# Shaping a minibinder against a kelch β-propeller

A tryptophan sits on one strand of this site, with a phenylalanine and several leucines nearby and aspartates in an adjoining loop. The target is a galactose oxidase/kelch β-propeller from Oligohymenophorea, possibly one domain of a larger protein. All structures and binding outcomes here come from a model, and none has been measured.

Target sequence: MHSDRDELAVTLGNDNCLYAIGGFGGENQTSLDSAERFNLKTLKWEKIASMNVKRRALTAVCLPDGIYAIGGFDGQNYLSSVEKYDENLNKWIFLSPLNHPRCTFSSIISPDFKYIYAIGGFNNRPLDTVERYSVVTENWEVINIMPNKRFMHNCILIQQQVYSNQNSPYIYKENY

Starting binder, 70 residues: MSAEELLKKAAEKAKKQGVEVTESLYDLVLRVIEKLRKQGRKVSKSEAIALLFAASTSRGLKHMSKFLRS

This is the structural model for those sequences.
């Protein structure tokens, strides 16, 4: 990784690269918009396009159509914005935003790859809401149905074990 | 800095970010770092953290194991 990063999002892409996205750090110790990918076959880093927005304490997931970077904190504001990395263009493209800005939350994808769930997090206070993105409608909606805890643990362990431990309220930790 | 010292610091950071760093995962990544250094690659603390993240995934673990045998 070409830059040190705290509170980054990490996800495995469709190209067998590990993506390291956003976070906090760099020379100025600020929220980052930069991203890099680690080729698992060659064990080499490659810089990719920066996101449109600086994001720390964001989440990222990989769907068949690309890498999604969701929410976070830019140093001033909690973010509702969502971006998708288009590998062919080497660009991040804004998608429909979350209804509630959030950082320090969990994201999972449904087994059929049709939905992304954004769960809990922090926005000046702990959030108890869940939002669901539909790939078909391309919109987020707040839902009343909490995912089953056992299902959630199994999905997180299989897909993105790192972020399952970020369920702690942001305000109970130091500045990240 | 030795590979072991580097990885110890990286593991402390990765654990705070939610990576379960088992002894077997630690040993795997240590061997990867040592091999990369013998090949002339510089390995930063941030890169060591990323290797720990990768090793926690099934695909990353598979590729690193294959790298060690090559």
């Amino acid at each position: 990784m070409h830059s040190d990063r705290d509170e980054l999002a990490v996800t495995l892409g469709n190209d067998n690269c590990l993506y390291a996205i956003g976070g906090f750090g760099g020379e100025n110790q600020t929220s980052l918009d930069s991203a890099e990918r680690f080729n698992l076959k060659t064990l080499k880093w490659e810089k990719i396009a920066s996101m449109n927005v600086k994001r720390r304490a964001l989440t990222a997931v990989c769907l068949p159509d690309g890498i999604y970077a969701i929410g976070g904190f830019d140093g001033q504001n909690y973010l509702s914005s969502v971006e998708k990395y288009d590998e062919n263009l080497n660009k991040w493209i804004f998608l429909s935003p979350l209804n509630h800005p959030r950082c320090t939350f969990s994201s999972i994808i449904s087994p059929d790859f049709k939905y992304i769930y954004a769960i809990g997090g922090f926005n000046n206070r702990p959030l108890d809401t869940v939002e669901r993105y539909s790939v078909v409608t391309e919109n987020w909606e707040v839902i009343n149905i909490m995912p089953n805890k056992r299902f959630m643990h199994n999905c997180i362990l299989i897909q993105q074990q790192v972020y399952s431990n970020q369920n702690s309220p942001y305000i109970y930790k130091e500045n990240y | 800095m030795s590979a072991e010292e580097l990885l110890k610091k990286a593991a402390e950071k990765a654990k705070k970010q939610g990576v379960e760093v088992t002894e077997s995962l630690y040993d795997l990544v240590l061997r990867v770092i040592e091999k990369l250094r013998k090949q002339g690659r510089k390995v930063s603390k941030s890169e060591a953290i990323a290797l720990l993240f990768a090793a926690s995934t099934s695909r990353g673990l598979k590729h690193m194991s294959k790298f060690l045998r090559s």

At the start, binder helix 3 lies against target Val10, Phe38 and Trp45, helix 4 meets target Leu12 and Leu40, and binder Lys13 pairs with target Asp6. Each variant mutates the baseline, the best binder so far.

## 1. Positions 57 and 63

What happens when Thr57 and His63 both become Phe?

Result: The predicted effect is large and positive, making this the baseline. Loop residue Thr57 had no stable partner, whereas Phe57 rests against target Thr11, Leu12 and Leu18. In helix 4, Phe63 keeps target Leu40 and adds target Lys41. The binder repositions, and its Gln17 gains target Arg5 and Leu8. Covering nonpolar surface probably helps, though neither ring can be credited alone.

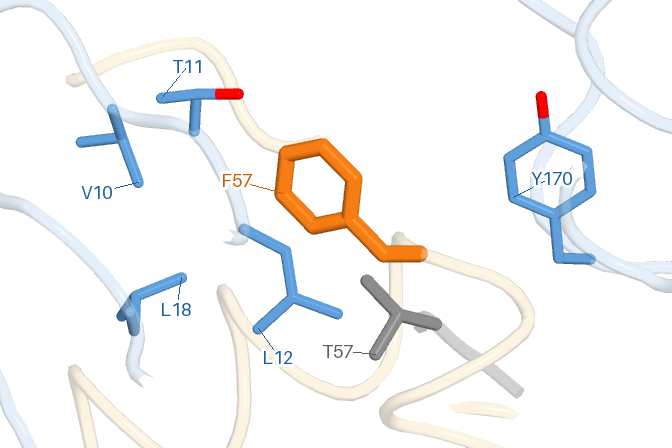
Thr57 to Phe near target Thr11, Leu12 and Leu18, with the old side chain gray, the new one orange and target residues blue. The close-ups each come from a single predicted structure, whose polar contacts are dashed; the description keeps to bonds found in a majority of the models.

## 2. Positions 13, 54, 59 and 61

How does the binder fare with Lys13 to Ala, Ala54 to Gly, Arg59 to Lys and Leu61 to Ile?

Result: It comes out far behind in the prediction. Ala13 loses the salt bridge to target Asp6, and Gly54 only grazes target Leu18 and Leu40. Arg59 in helix 4 hydrogen-bonded to target Asn16 and the backbone of target Leu12 and Gly13; Lys59 merely brushes Asn16. Position 61 stays unengaged.

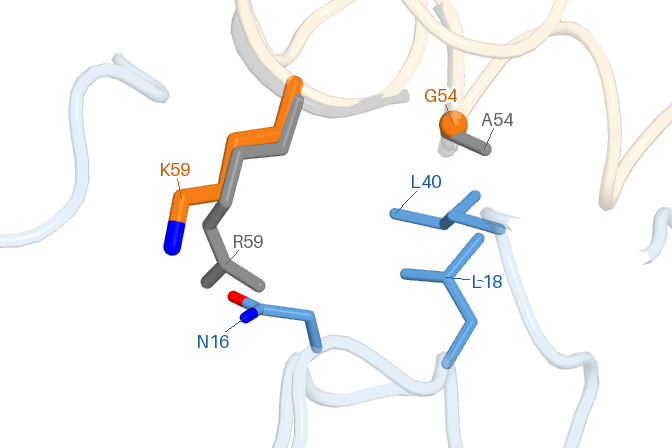
Arg59 to Lys and Ala54 to Gly near target Asn16, Leu18 and Leu40, with the old binder overlaid on the new pose.

## 3. Positions 15 and 59

What about Lys15 to Pro with Arg59 to Lys?

Result: The pair is computed to be strongly unfavorable. Lys59 trades arginine's network for a hydrogen bond to target Asn14, plausibly because an amine cannot span as many acceptors as a guanidinium group. Position 15 has no lasting contact either way, but proline may disturb helix 1, whose Lys13 and Gln17 lose their partners.

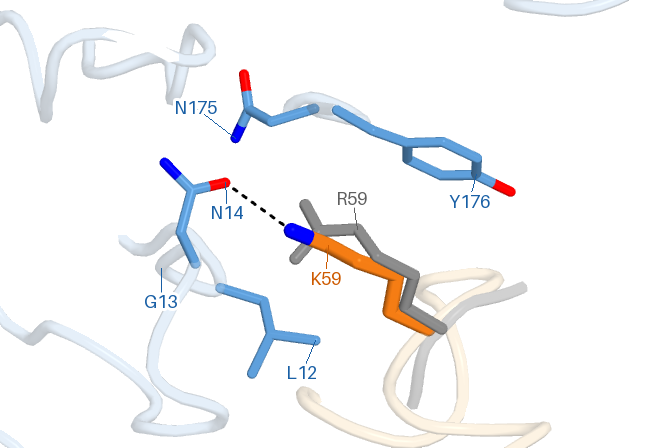
Arg59 to Lys near target Leu12, Gly13 and Asn14, with the old binder overlaid on the new pose.

## 4. Positions 13, 47, 58 and 61

Where do Lys13 to Arg, Glu47 to Asp, Ser58 to Glu and Leu61 to Arg lead?

Result: The variant comes out ahead in the prediction and becomes the baseline. Arg13 keeps the salt bridge to target Asp6, adds one to target Asp4 and hydrogen-bonds to the target Arg5 backbone. This fit to the acidic loop is a likely contributor. Asp47 retains target Phe38, Glu58 gives up target Tyr163, and Arg61 has no stable partner.

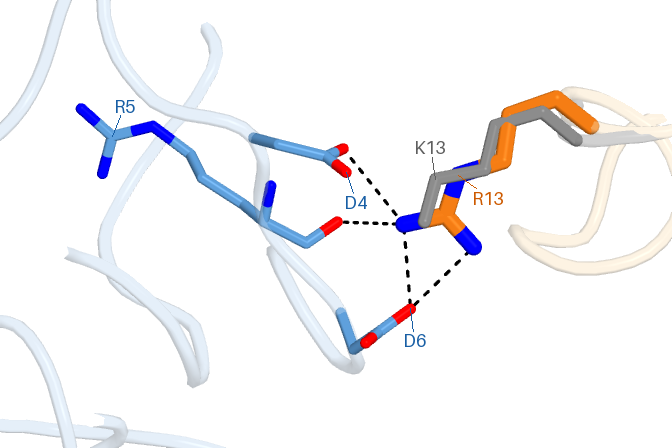
Lys13 to Arg beside target Asp4, Arg5 and Asp6.

## 5. Positions 19, 36 and 56

What follows from Val19 to Leu, Leu36 to Met and Ser56 to Ala?

Result: The predicted effect is positive, and all three are carried forward. Previously unengaged, positions 19 and 56 now brush target Tyr163 and Gln160, respectively. Met36 in helix 2 keeps target Leu43, and binder Arg61 gains a hydrogen bond to target Gln160. These small changes do not clearly explain the gain.

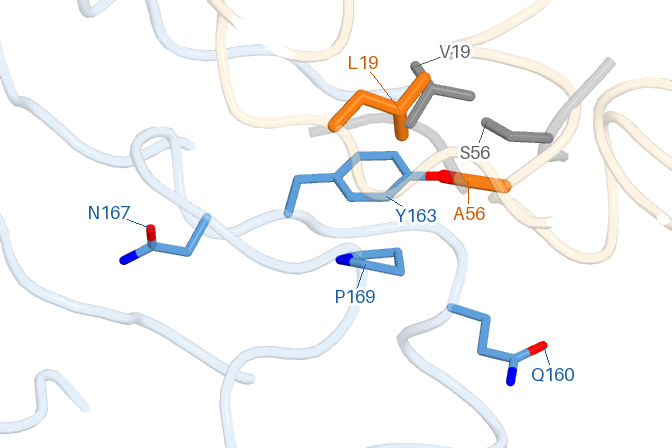
Ser56 to Ala and Val19 to Leu near target Gln160 and Tyr163.

## 6. Positions 53 and 63

How do Phe53 to Ile and Phe63 to Tyr compare with the baseline?

Result: Together they are computed to be very unfavorable. Ile53 in helix 3 still meets target Val10 and Leu18, and Tyr63 even adds a hydrogen bond to target Asn16. However, the binder moves, its Ser46 losing target Trp45 and its Asp47 losing target Phe38. Keeping the same neighbors may not preserve the fit.

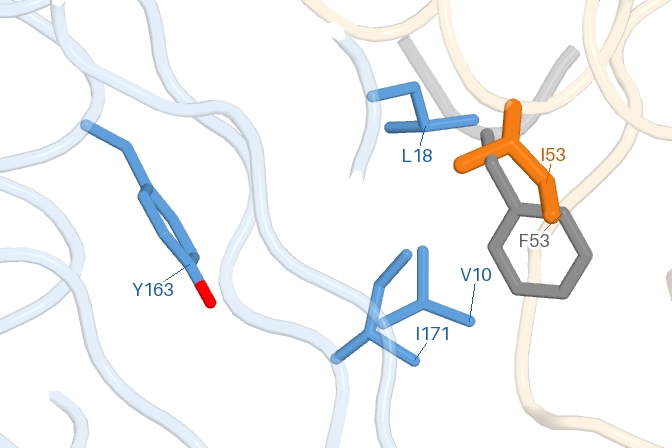
Phe53 to Ile beside target Val10 and Leu18.

## 7. Positions 17, 25 and 54

What do Gln17 to Leu, Leu25 to Gln and Ala54 to Met bring?

Result: The variant falls behind in the prediction. Leu17 keeps target Leu8, but its side chain cannot hydrogen-bond to the target Arg5 backbone. Met54 extends beyond target Leu40 to Leu18 and Phe38, and its bulk may nudge the binder aside. Position 25 stays out of contact.

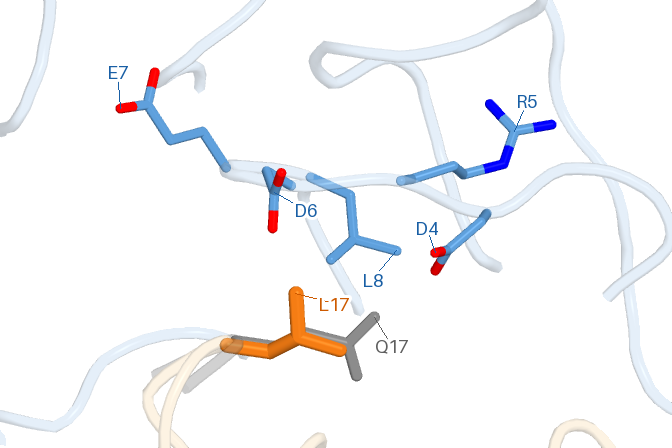
Gln17 to Leu near target Arg5 and Leu8.

## 8. Positions 19, 46, 57 and 63

What is the effect of Leu19 to Val, Ser46 to Ala, Phe57 to Asn and Phe63 to Lys?

Result: The predicted effect is strongly negative. Phe57 lay against target Thr11, Leu12, Gln161 and Val162, while the small, polar Asn57 only skims Leu12. Without a hydroxyl, Ala46 loses hydrogen bonds to target Trp45 and the Met1 backbone. Lys63 keeps its neighbors, and Val19 leaves target Tyr163.

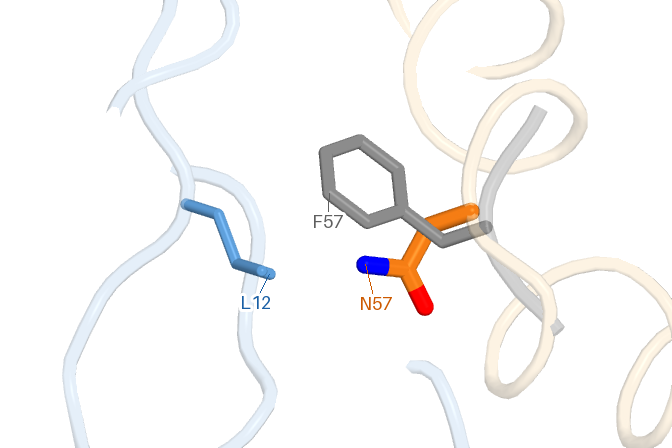
Phe57 to Asn near target Leu12, with the old binder overlaid on the new pose.

## 9. Positions 13, 41, 43 and 61

Suppose we combine Arg13 to Lys, Arg41 to Ala, Val43 to Tyr and Arg61 to Phe: what then?

Result: The combination is computed to be highly unfavorable. Lys13 holds the salt bridges but loses the target Arg5 backbone. In the binder's loop, Ala41 releases target Lys41 and Leu43, and Tyr43 finds no partner. Phe61 drops target Gln160. The cost may be shared among these losses.

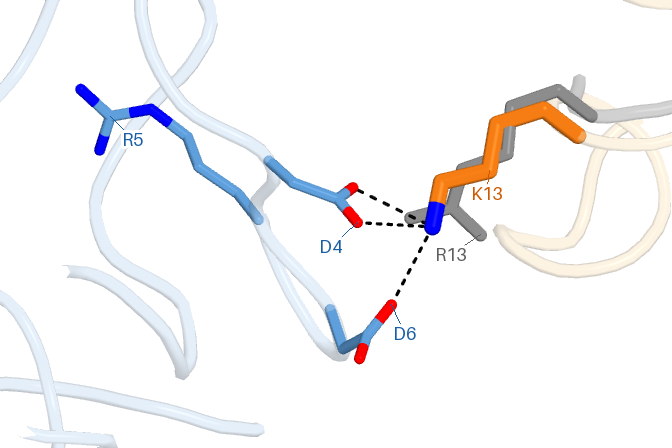
Arg13 to Lys beside target Asp4, Arg5 and Asp6.

## 10. Positions 50, 53, 58 and 61

What comes of Ala50 to Leu, Phe53 to Ile, Glu58 to Phe and Arg61 to Met?

Result: This variant lands far behind in the prediction. The model cannot place it reliably, so its contacts are unknown. Ala50 sat against target Phe38 and Trp45, where leucine may be too bulky.

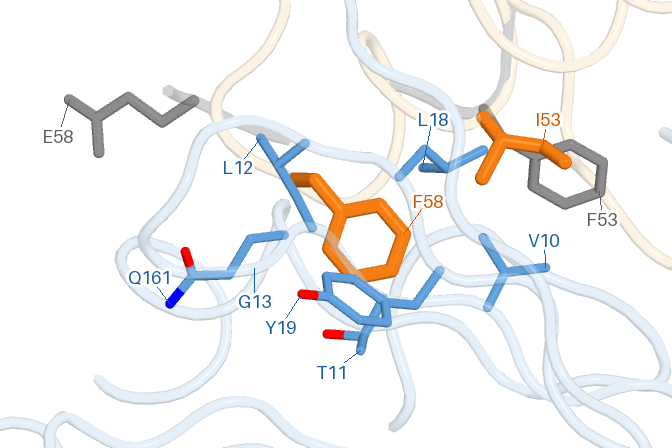
Glu58 to Phe and Phe53 to Ile near target Val10, Leu12 and Leu18, with the variant overlaid on the earlier pose.

## 11. Positions 42 and 62

What does reversing charges, Lys42 to Glu and Lys62 to Glu, do?

Result: The predicted effect is about neutral, and the baseline stays. Loop position 42 still grazes target Leu43, and position 62 remains unengaged. Binder Arg61 loses its hydrogen bond to target Gln160, suggesting that bond is dispensable.

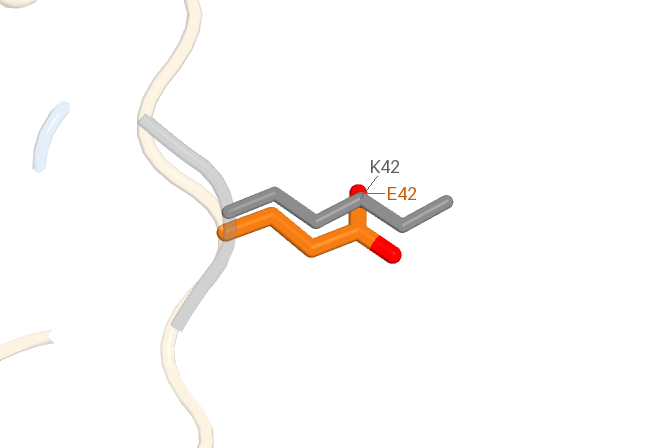
Lys42 to Glu, with no target residue near enough to draw.

## 12. Positions 41, 51, 53 and 57

How do Arg41 to Ala, Leu51 to Gln, Phe53 to His and Phe57 to Met play out?

Result: The predicted effect is large and negative, with no trustworthy placement of the binder. Leu51 had covered target Phe38, and Phe53 target Val10 and Leu18. Polar replacements probably suit this greasy surface poorly, though the mutations cannot be separated.

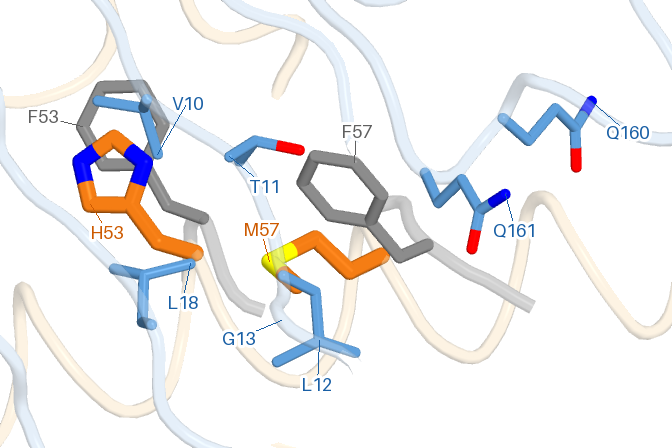
Phe57 to Met and Phe53 to His near target Val10, Leu12 and Leu18, with the variant overlaid on the earlier pose.

## 13. Positions 20, 56, 61 and 63

What changes with Glu20 to Lys, Ala56 to Leu, Arg61 to Met and Phe63 to Tyr?

Result: The set is computed to be strongly unfavorable. Lys20 loses a faint contact with target Tyr170, and positions 56 and 61 both leave target Gln160. Tyr63 keeps its neighbors and hydrogen-bonds to the target Lys41 backbone. The contacts do not account for so large a drop.

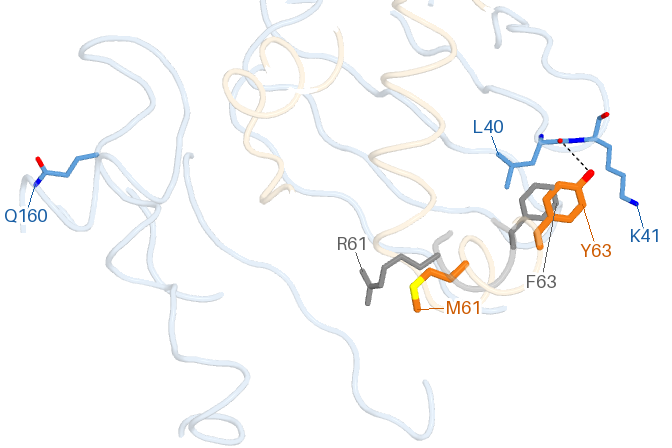
Phe63 to Tyr and Arg61 to Met near target Leu40, Lys41 and Gln160.

## 14. Positions 13, 46 and 57

Where do Arg13 to Tyr, Ser46 to Ala and Phe57 to Asn leave the design?

Result: They leave it far behind in the prediction. Uncharged Tyr13 keeps the target Arg5 backbone bond but forms no salt bridges. Ala46 touches target Trp45 without hydrogen bonding, and Asn57 retains only target Leu12. Each mutation removes interactions, so all may contribute.

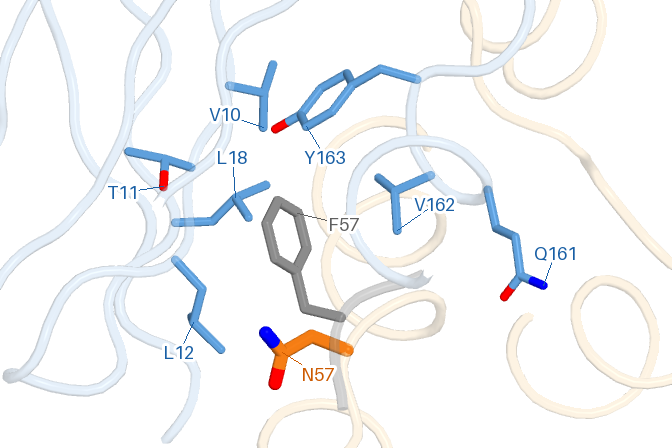
Phe57 to Asn near target Thr11, Leu12, Gln161 and Val162.

## 15. Positions 13, 50 and 53

And what of Arg13 to Asn, Ala50 to Leu and Phe53 to Met?

Result: The predicted effect is sharply negative. Asn13 lets go of the acidic loop, and Met53 keeps target Val10 but loses target Leu18. Leu50 keeps target Trp45 and exchanges target Phe38 for Met1, Val10 and Leu18 as the binder moves, consistent with crowding.

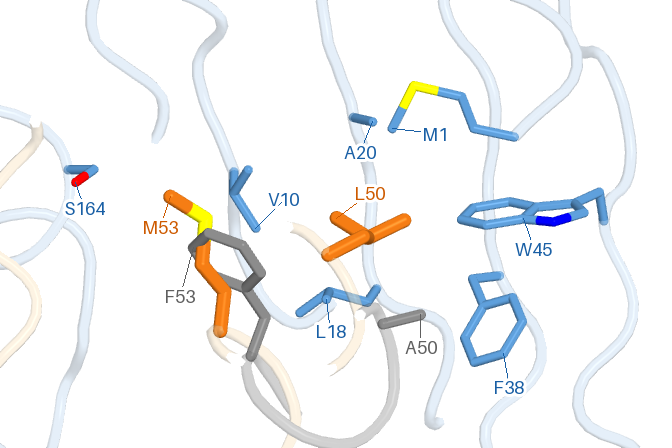
Ala50 to Leu and Phe53 to Met near target Val10, Leu18, Phe38 and Trp45.

## The best design

Variant 5, which includes the mutations of variants 1 and 4, comes out far ahead of the start in the prediction, with a confidently modelled interface.

Final sequence: MSAEELLKKAAERAKKQGLEVTESLYDLVLRVIEKMRKQGRKVSKSDAIALLFAAAFERGRKFMSKFLRS

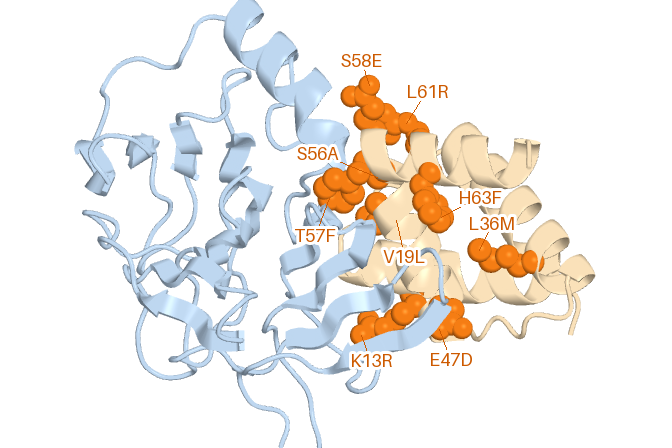
The final complex, with the target pale blue, the binder pale orange and side chains that differ from the start as orange spheres.

## What does this target want?

Mutations always came in groups, so individual preferences are inferences. The predictions favor a nonpolar center: binder Phe53 against target Val10 and Leu18, Phe57 against target Thr11 and Leu12, Phe63 against target Leu40 and Lys41, and Leu51 against target Phe38. Alanine appears to be the size that fits at binder positions 50 and 54.

Around that center, they favor binder Arg13 at target Asp4 and Asp6, and Arg59 at the target's Leu12–Asn16 turn. Binder Gln17, Arg41 and Ser46 supply hydrogen bonds to the target backbone, while Met36 covers target Leu43.

The predictions argue against replacing the three phenylalanines, enlarging position 50, removing the charge at 13 or substituting lysine at 59. Charge reversal at binder positions 42 and 62 appears tolerated.